# A minibinder against SAP18, mutation by mutation

The binder covered a patch on the histone deacetylase complex subunit SAP18 from Heterotrichida where a loop near the N terminus runs into a strand, flanked by a second strand and a loop from much later in the chain. All structures and binding outcomes described here were computed, not measured.

Target sequence: MDRRRIDRKKTCPLLLRVFWKEEQEISPESLKNRGNELEQDEVRLYTWKDATFREIADMLKEHIPGTRRKNAELNFYFIRPNLEGGLERKDIGTVNTIKRGEVDFMTLNQLRFVTGDYLGLTIKYTWNNLKDLYSV

Starting binder, 79 residues: PSEEELRRRFLEFKKLLEKKFPQFSDEDWDLLWEGIRDQSYMRRSFLEALETGFNELEEVFLIWGIGKAKEEKAERENQ

Each mutant was made from the best design so far, called the template, and compared with it. Mutated positions always belong to the binder.

## The face of helices 3 and 4

The first mutant changed Y to D at position 41, F to L at position 54 and V to I at position 60. In the starting binder, Y41 on helix 3 lay against target K10, loop residue F54 against target T115, and V60 on helix 4 against target P13 and Y46. When these mutations were introduced, the predicted complex was much weaker. No reliable binding geometry emerged, so contacts could not show which mutation mattered.

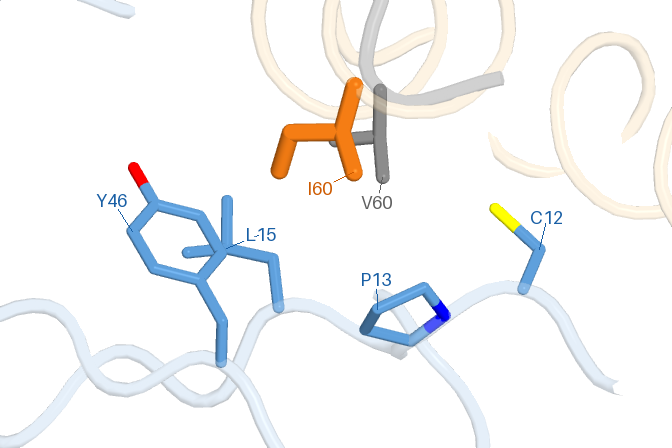
V to I at position 60, with the old side chain gray, the new one orange, and target C12, P13, L15 and Y46 blue. Throughout, dashed lines are the polar contacts of just the one model drawn; the discussion ignores those that don't recur across predictions.

Next came Y to K at position 41 and F to I at position 61, replacing rings that touched target K10 and C12, respectively. Carrying these, the binder was predicted to bind far worse than the template. Its placement was uncertain, but a lysine facing target K10 may have been repelled, and isoleucine may have covered target C12 less well.

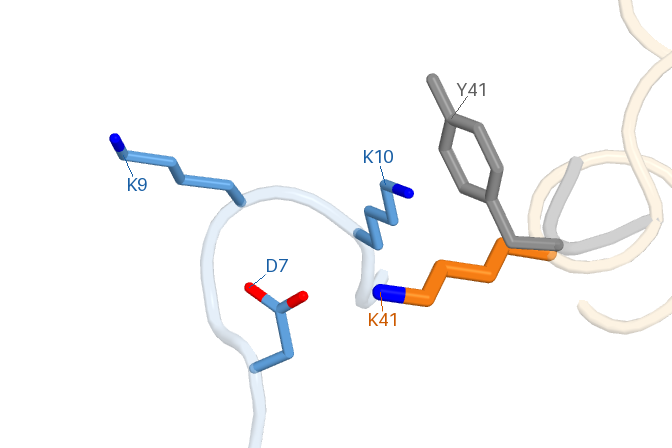
Y to K at position 41, overlaid on the template's pose near target D7, K9 and K10.

Another mutant paired Y to Q at position 41 with L to N at position 57, where the old residues met target K10 and T115. The predicted consequence was weakened binding. Both new residues kept those partners, and binder T52 also reached target T115. Possibly the polar amides buried less nonpolar surface.

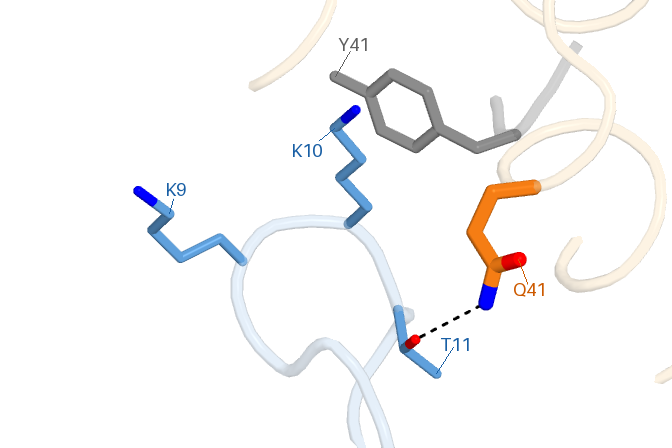
Y to Q at position 41, beside target K9, K10 and T11.

On helix 4, E to Q at position 56 came with V to D at position 60. The glutamate had rested on target L15 and N36, the valine on target P13 and Y46. This pair made the modelled binding much worse. The binder found no dependable pose, perhaps because a carboxylate is costly to bury against proline and tyrosine rings.

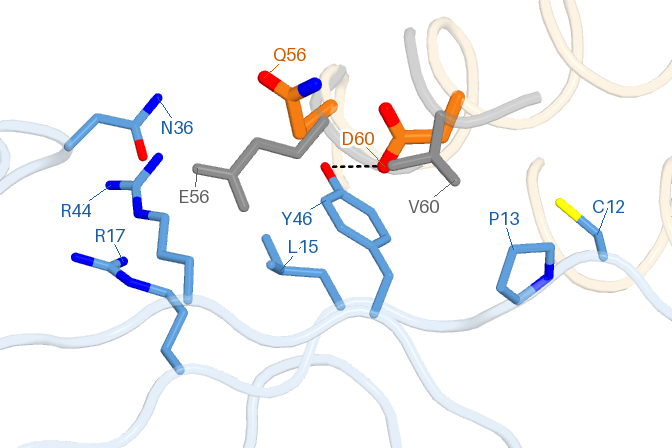
E to Q at position 56 and V to D at position 60, with target P13, L15, N36 and Y46.

The next combination was Y to E at position 41, S to E at position 45 and E to I at position 56. The tyrosine had touched target K10, the serine had grazed target C12, and the glutamate had met target L15 and N36. With these in place, the computed complex was far weaker. Its arrangement was unresolved, and any attraction between binder E41 and target K10 evidently did not rescue it.

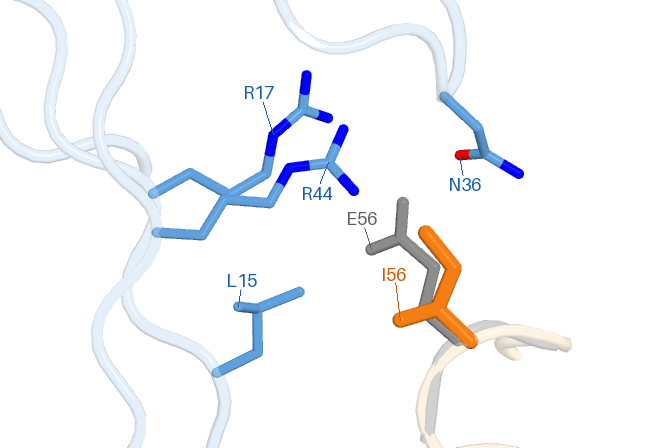
E to I at position 56, overlaid on the template's pose near target L15, R17, N36 and R44.

F to K at position 54 and L to H at position 57 altered the neighbors of target T115, while W to L at position 64 replaced a ring spanning target T11, C12 and P13. Carrying all three, the binder was expected to bind much worse than the template. It could not be placed with confidence. Losing so much nonpolar surface at once was a plausible cause.

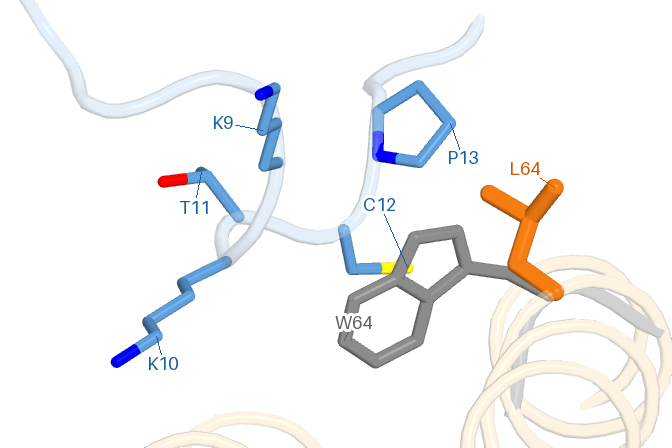
W to L at position 64, overlaid on the template's pose along target K9 to P13.

## Around target L15 and T115

Still on the starting design, L to Y at position 57 was combined with I to V at position 66. The leucine had touched target T115, while the isoleucine had no lasting contact. The predicted result was strengthened binding, and this mutant became the template. Binder Y57 lay against target L14, L15 and T115 and hydrogen bonded to the L15 backbone, and binder T52 picked up target T115. Tyrosine's reach and hydroxyl probably helped, although neither mutation was tested alone.

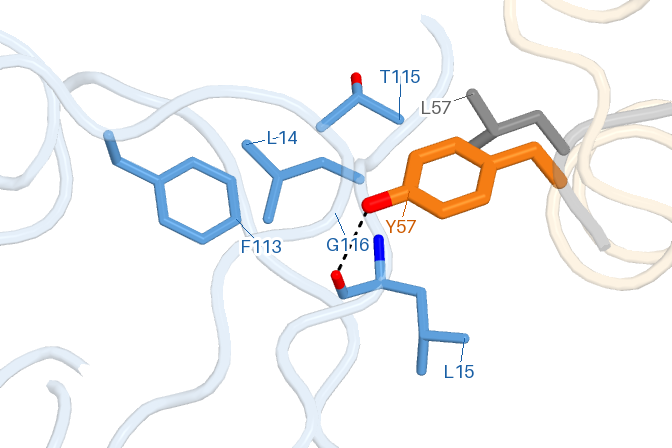
L to Y at position 57, among target L14, L15, F113 and T115.

The following mutant had E to P at position 56, V to S at position 60 and K to R at position 68. In the new template, E56 touched target L15 and formed a salt bridge with target R44, V60 sat on target P13 and Y46, and K68 hydrogen bonded to the target K9 backbone. These mutations made predicted binding far worse. Binder R68 kept that bond and S60 gained one to the target P13 backbone, but the salt bridge vanished, and binder T52 and F54 let go of the target's T115 loop. Proline may also have disturbed helix 4.

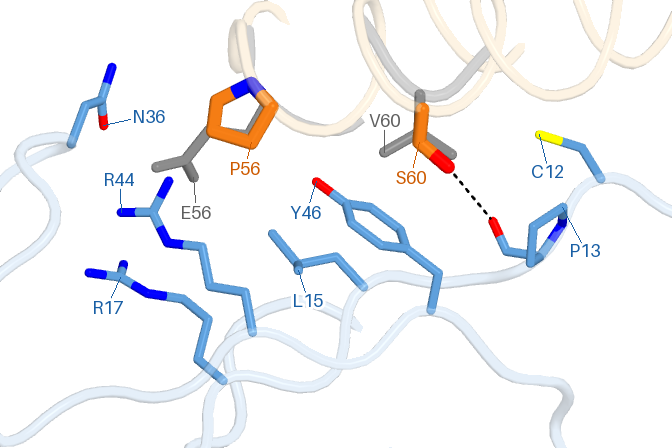
V to S at position 60 and E to P at position 56, with target P13, L15, R44 and Y46.

Then came R to M at position 44, S to A at position 45 and F to I at position 54. Binder R44 and S45 had only brushed target K10 and C12, while F54 covered target T115 and G116. When these went in, the modelled complex was about as tight as before, and the template stayed. Binder M44 had no steady partner, A45 still grazed target C12, and I54 kept target T115, suggesting that the lost contacts were worth little.

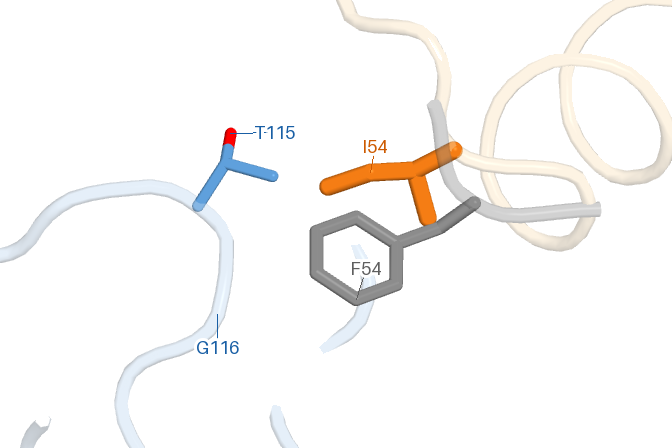
F to I at position 54, next to target T115 and G116.

Y to H at position 57 was tried with W to E at position 64. The tyrosine had engaged target L14, L15 and T115, and the tryptophan had stretched along target K10 to P13. Carrying this pair, the binder was predicted to bind much worse than the template. No trustworthy pose resulted. Glutamate seemed a poor substitute for a broad ring, but both mutants lacking W64 also carried H57, so the effects could not be separated.

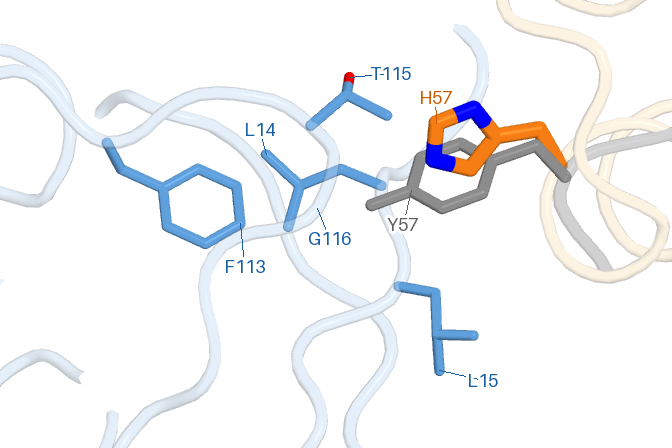
Y to H at position 57, overlaid on the template's pose near target L14, L15 and T115.

Another set changed S to V at position 45, F to Y at position 54 and E to Y at position 56. The serine had skimmed target C12, the phenylalanine had covered target T115 and G116, and the glutamate had met target L15 and R44. The computed consequence was greatly weakened binding. The geometry was too uncertain to read, though added bulk and the loss of a charge partner for target R44 were possible causes.

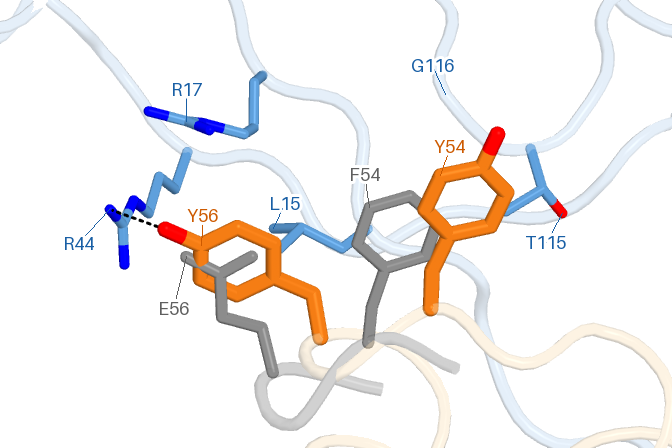
E to Y at position 56 and F to Y at position 54, with target L15, R44, T115 and G116.

R to Y at position 44, F to L at position 54 and V to T at position 60 followed. The arginine had brushed target K10, the phenylalanine had lain on target T115 and G116, and the valine on target P13 and Y46. Together, the mutations made the binder's predicted grip weaker. Binder Y44 made no steady contact, L54 kept only target T115, and E56 lost its salt bridge to target R44. Binder T60 retained valine's partners, but its hydroxyl may have suited that nonpolar spot less well.

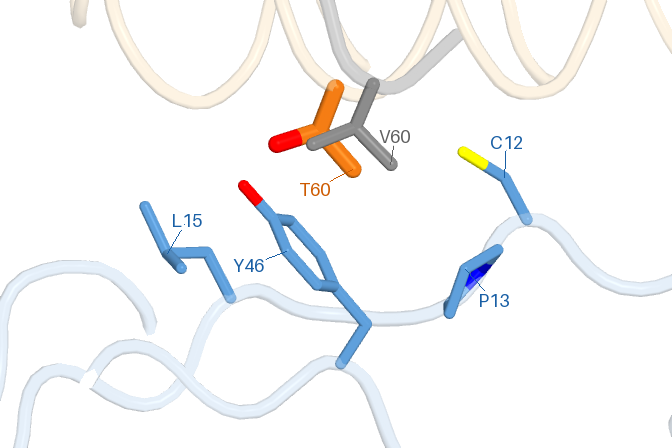
V to T at position 60, facing target C12, P13, L15 and Y46.

## Along target C12 to L15 and the neighboring loop

The next mutant carried P to S at position 22, Y to Q at position 57 and I to E at position 63. Of the old residues, only the tyrosine had consistently touched the target, at L14, L15 and T115. When these were introduced, the predicted complex was much tighter, and all three passed into the template.

Binder Q57 hydrogen bonded to the backbone of target P13 and L15 while resting against target L14 and T115. Binder S45 also gained a hydrogen bond to the target C12 backbone. A glutamine amide can donate and accept hydrogen bonds at once, which likely suited this exposed backbone. The shorter asparagine tried earlier had shown no such bonds. Contributions from binder S22 and E63 could not be excluded.

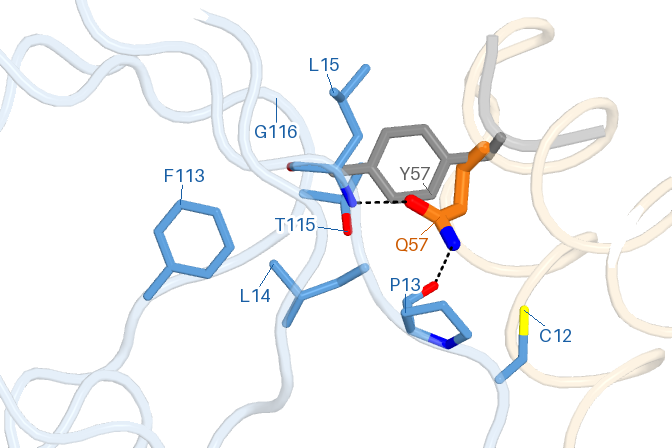
Y to Q at position 57, beside target P13, L14, L15 and T115.

On this template, T to S at position 52 and F to N at position 54 changed residues lying on target T115, with the phenylalanine also reaching target G116. Carrying them, the binder was predicted to bind much like the template, which was retained. Both smaller residues still touched target T115, so an aromatic ring appeared unnecessary there.

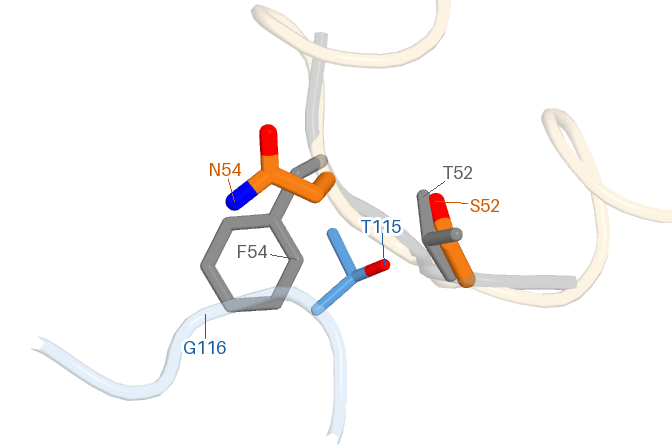
F to N at position 54 and T to S at position 52, by target T115 and G116.

The same mutations beside target T115, T to S at position 52 and F to N at position 54, were then joined by A to M at position 69, where alanine had no regular target partner. The expected consequence was preserved binding, and the template again stood. Binder S52 and N54 touched target T115, while M69 found no stable contact and presumably added little.

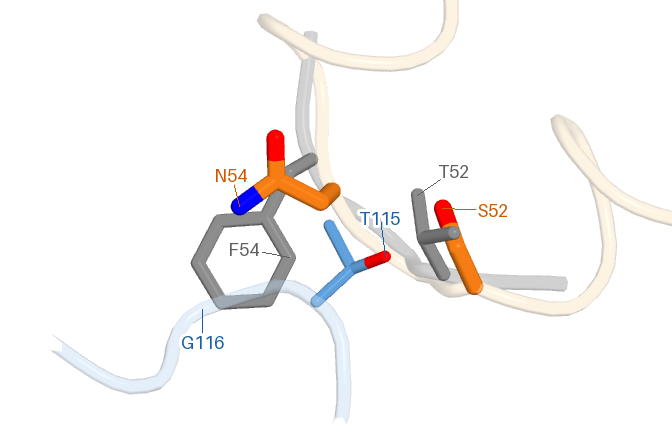
Target T115 and G116, with F to N at position 54 and T to S at position 52.

F to M at position 54 came with E to P at position 56. The phenylalanine had covered target T115 and G116, and the glutamate had touched target L15 and paired with target R44. These made the modelled binding worse. Binder M54 kept the ring's partners, whereas P56 touched only target N36. That pointed toward the lost salt bridge and packing at position 56, without isolating them.

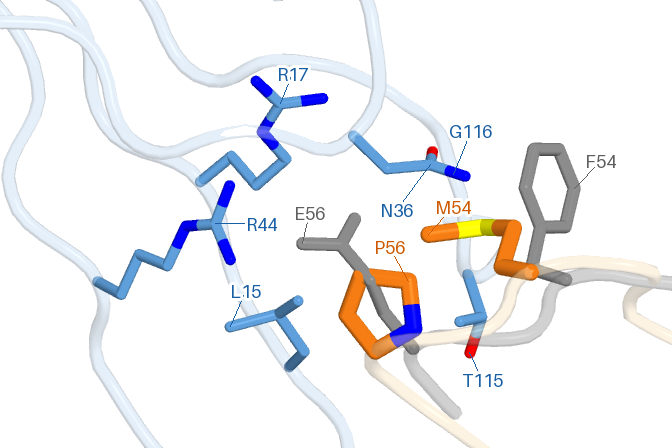
E to P at position 56 and F to M at position 54, with target L15, N36, R44 and T115.

Q to L at position 57 and E to I at position 63 restored two starting residues. The glutamine had bonded to the backbone of target P13 and L15, while the glutamate had no persistent contact. With both reverted, the computed complex was far weaker. Binder L57 touched only target T115, and S45 lost its bond to target C12. Leucine's side chain cannot hydrogen bond, which likely mattered, though position 63 again changed alongside it.

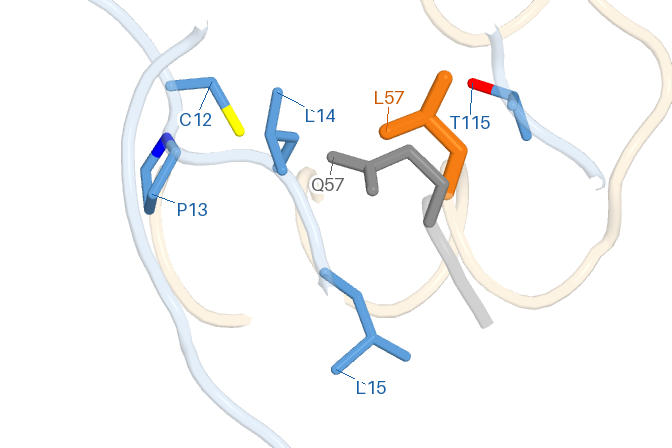
Q to L at position 57, near target C12 to L15 and T115.

Q to M at position 57 and F to W at position 61 replaced the amide bonded to target P13 and L15 and the ring on target C12. Carrying these, the binder was expected to bind far worse than the template. Binder M57 lay on target L14 and L15 without hydrogen bonds, and W61 stayed on target C12. Binder S45 lost its backbone bond and T52 left target T115. Glutamine-like length seemed insufficient, although the bulkier tryptophan may also have interfered.

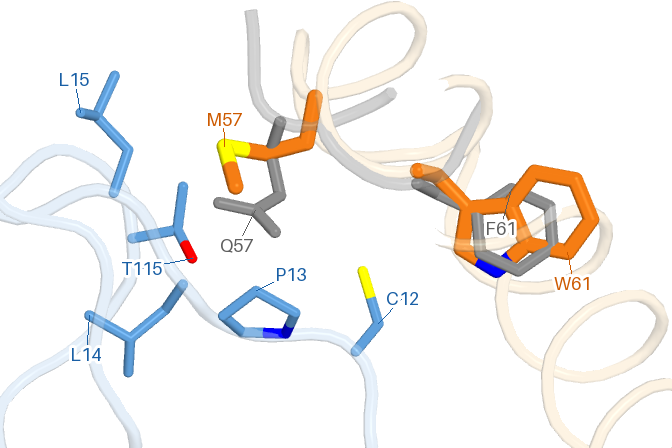
Q to M at position 57 and F to W at position 61, with target C12 to L15 and T115.

Q to K at position 57 was paired with V to A at position 60, changing the same backbone-binding amide and the valine on target P13 and Y46. The predicted consequence was sharply weakened binding. Binder K57 touched only target T115 and A60 only target Y46, while S45 lost its bond to target C12 and F54 left target G116. Lysine's ammonium group cannot accept a hydrogen bond, and alanine was probably too small to fill valine's place.

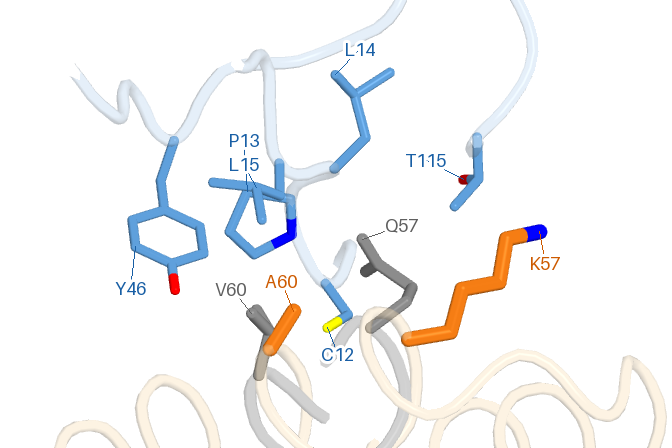
Q to K at position 57 and V to A at position 60, with target P13, L15, Y46 and T115.

## The whole interface

The best design was the mutant that introduced Q57, predicted to bind far better than the start and modelled with a confident interface. Relative to the start, it carried P to S at position 22, L to Q at position 57, I to E at position 63 and I to V at position 66.

Final binder: PSEEELRRRFLEFKKLLEKKFSQFSDEDWDLLWEGIRDQSYMRRSFLEALETGFNEQEEVFLEWGVGKAKEEKAERENQ

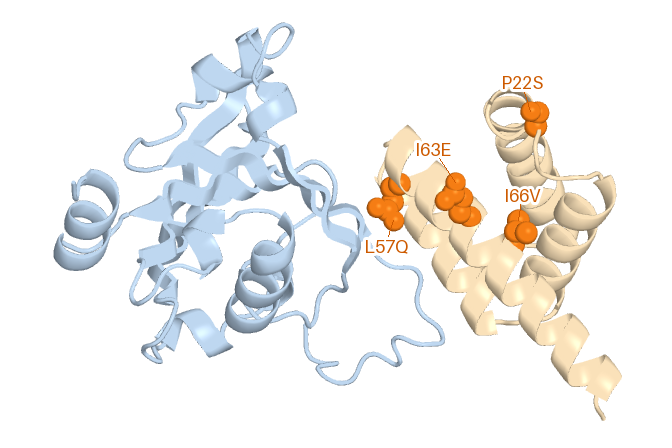
The final complex, with the target pale blue, the binder pale orange and side chains that differ from the start as orange spheres.

Above all, the predictions favored hydrogen bonds to the target backbone from C12 to L15, supplied by glutamine at binder position 57 and serine at 45. Around these, they favored nonpolar cover: a compact valine at 60 on target P13 and Y46, and aromatic rings at 41, 61 and 64 over target K10 to P13. Glutamate at 56 supplied a charge partner for target R44, and either lysine or arginine at 68 reached the target K9 backbone. Binder positions 52 and 54, beside target T115, were more forgiving and accepted smaller polar residues.

The predictions disfavored combinations that removed the glutamine at 57, put a polar or tiny residue at 60, replaced the glutamate at 56, or stripped the rings from 41, 61 or 64. Since every mutant carried several mutations, each of these preferences remained an inference from combined changes.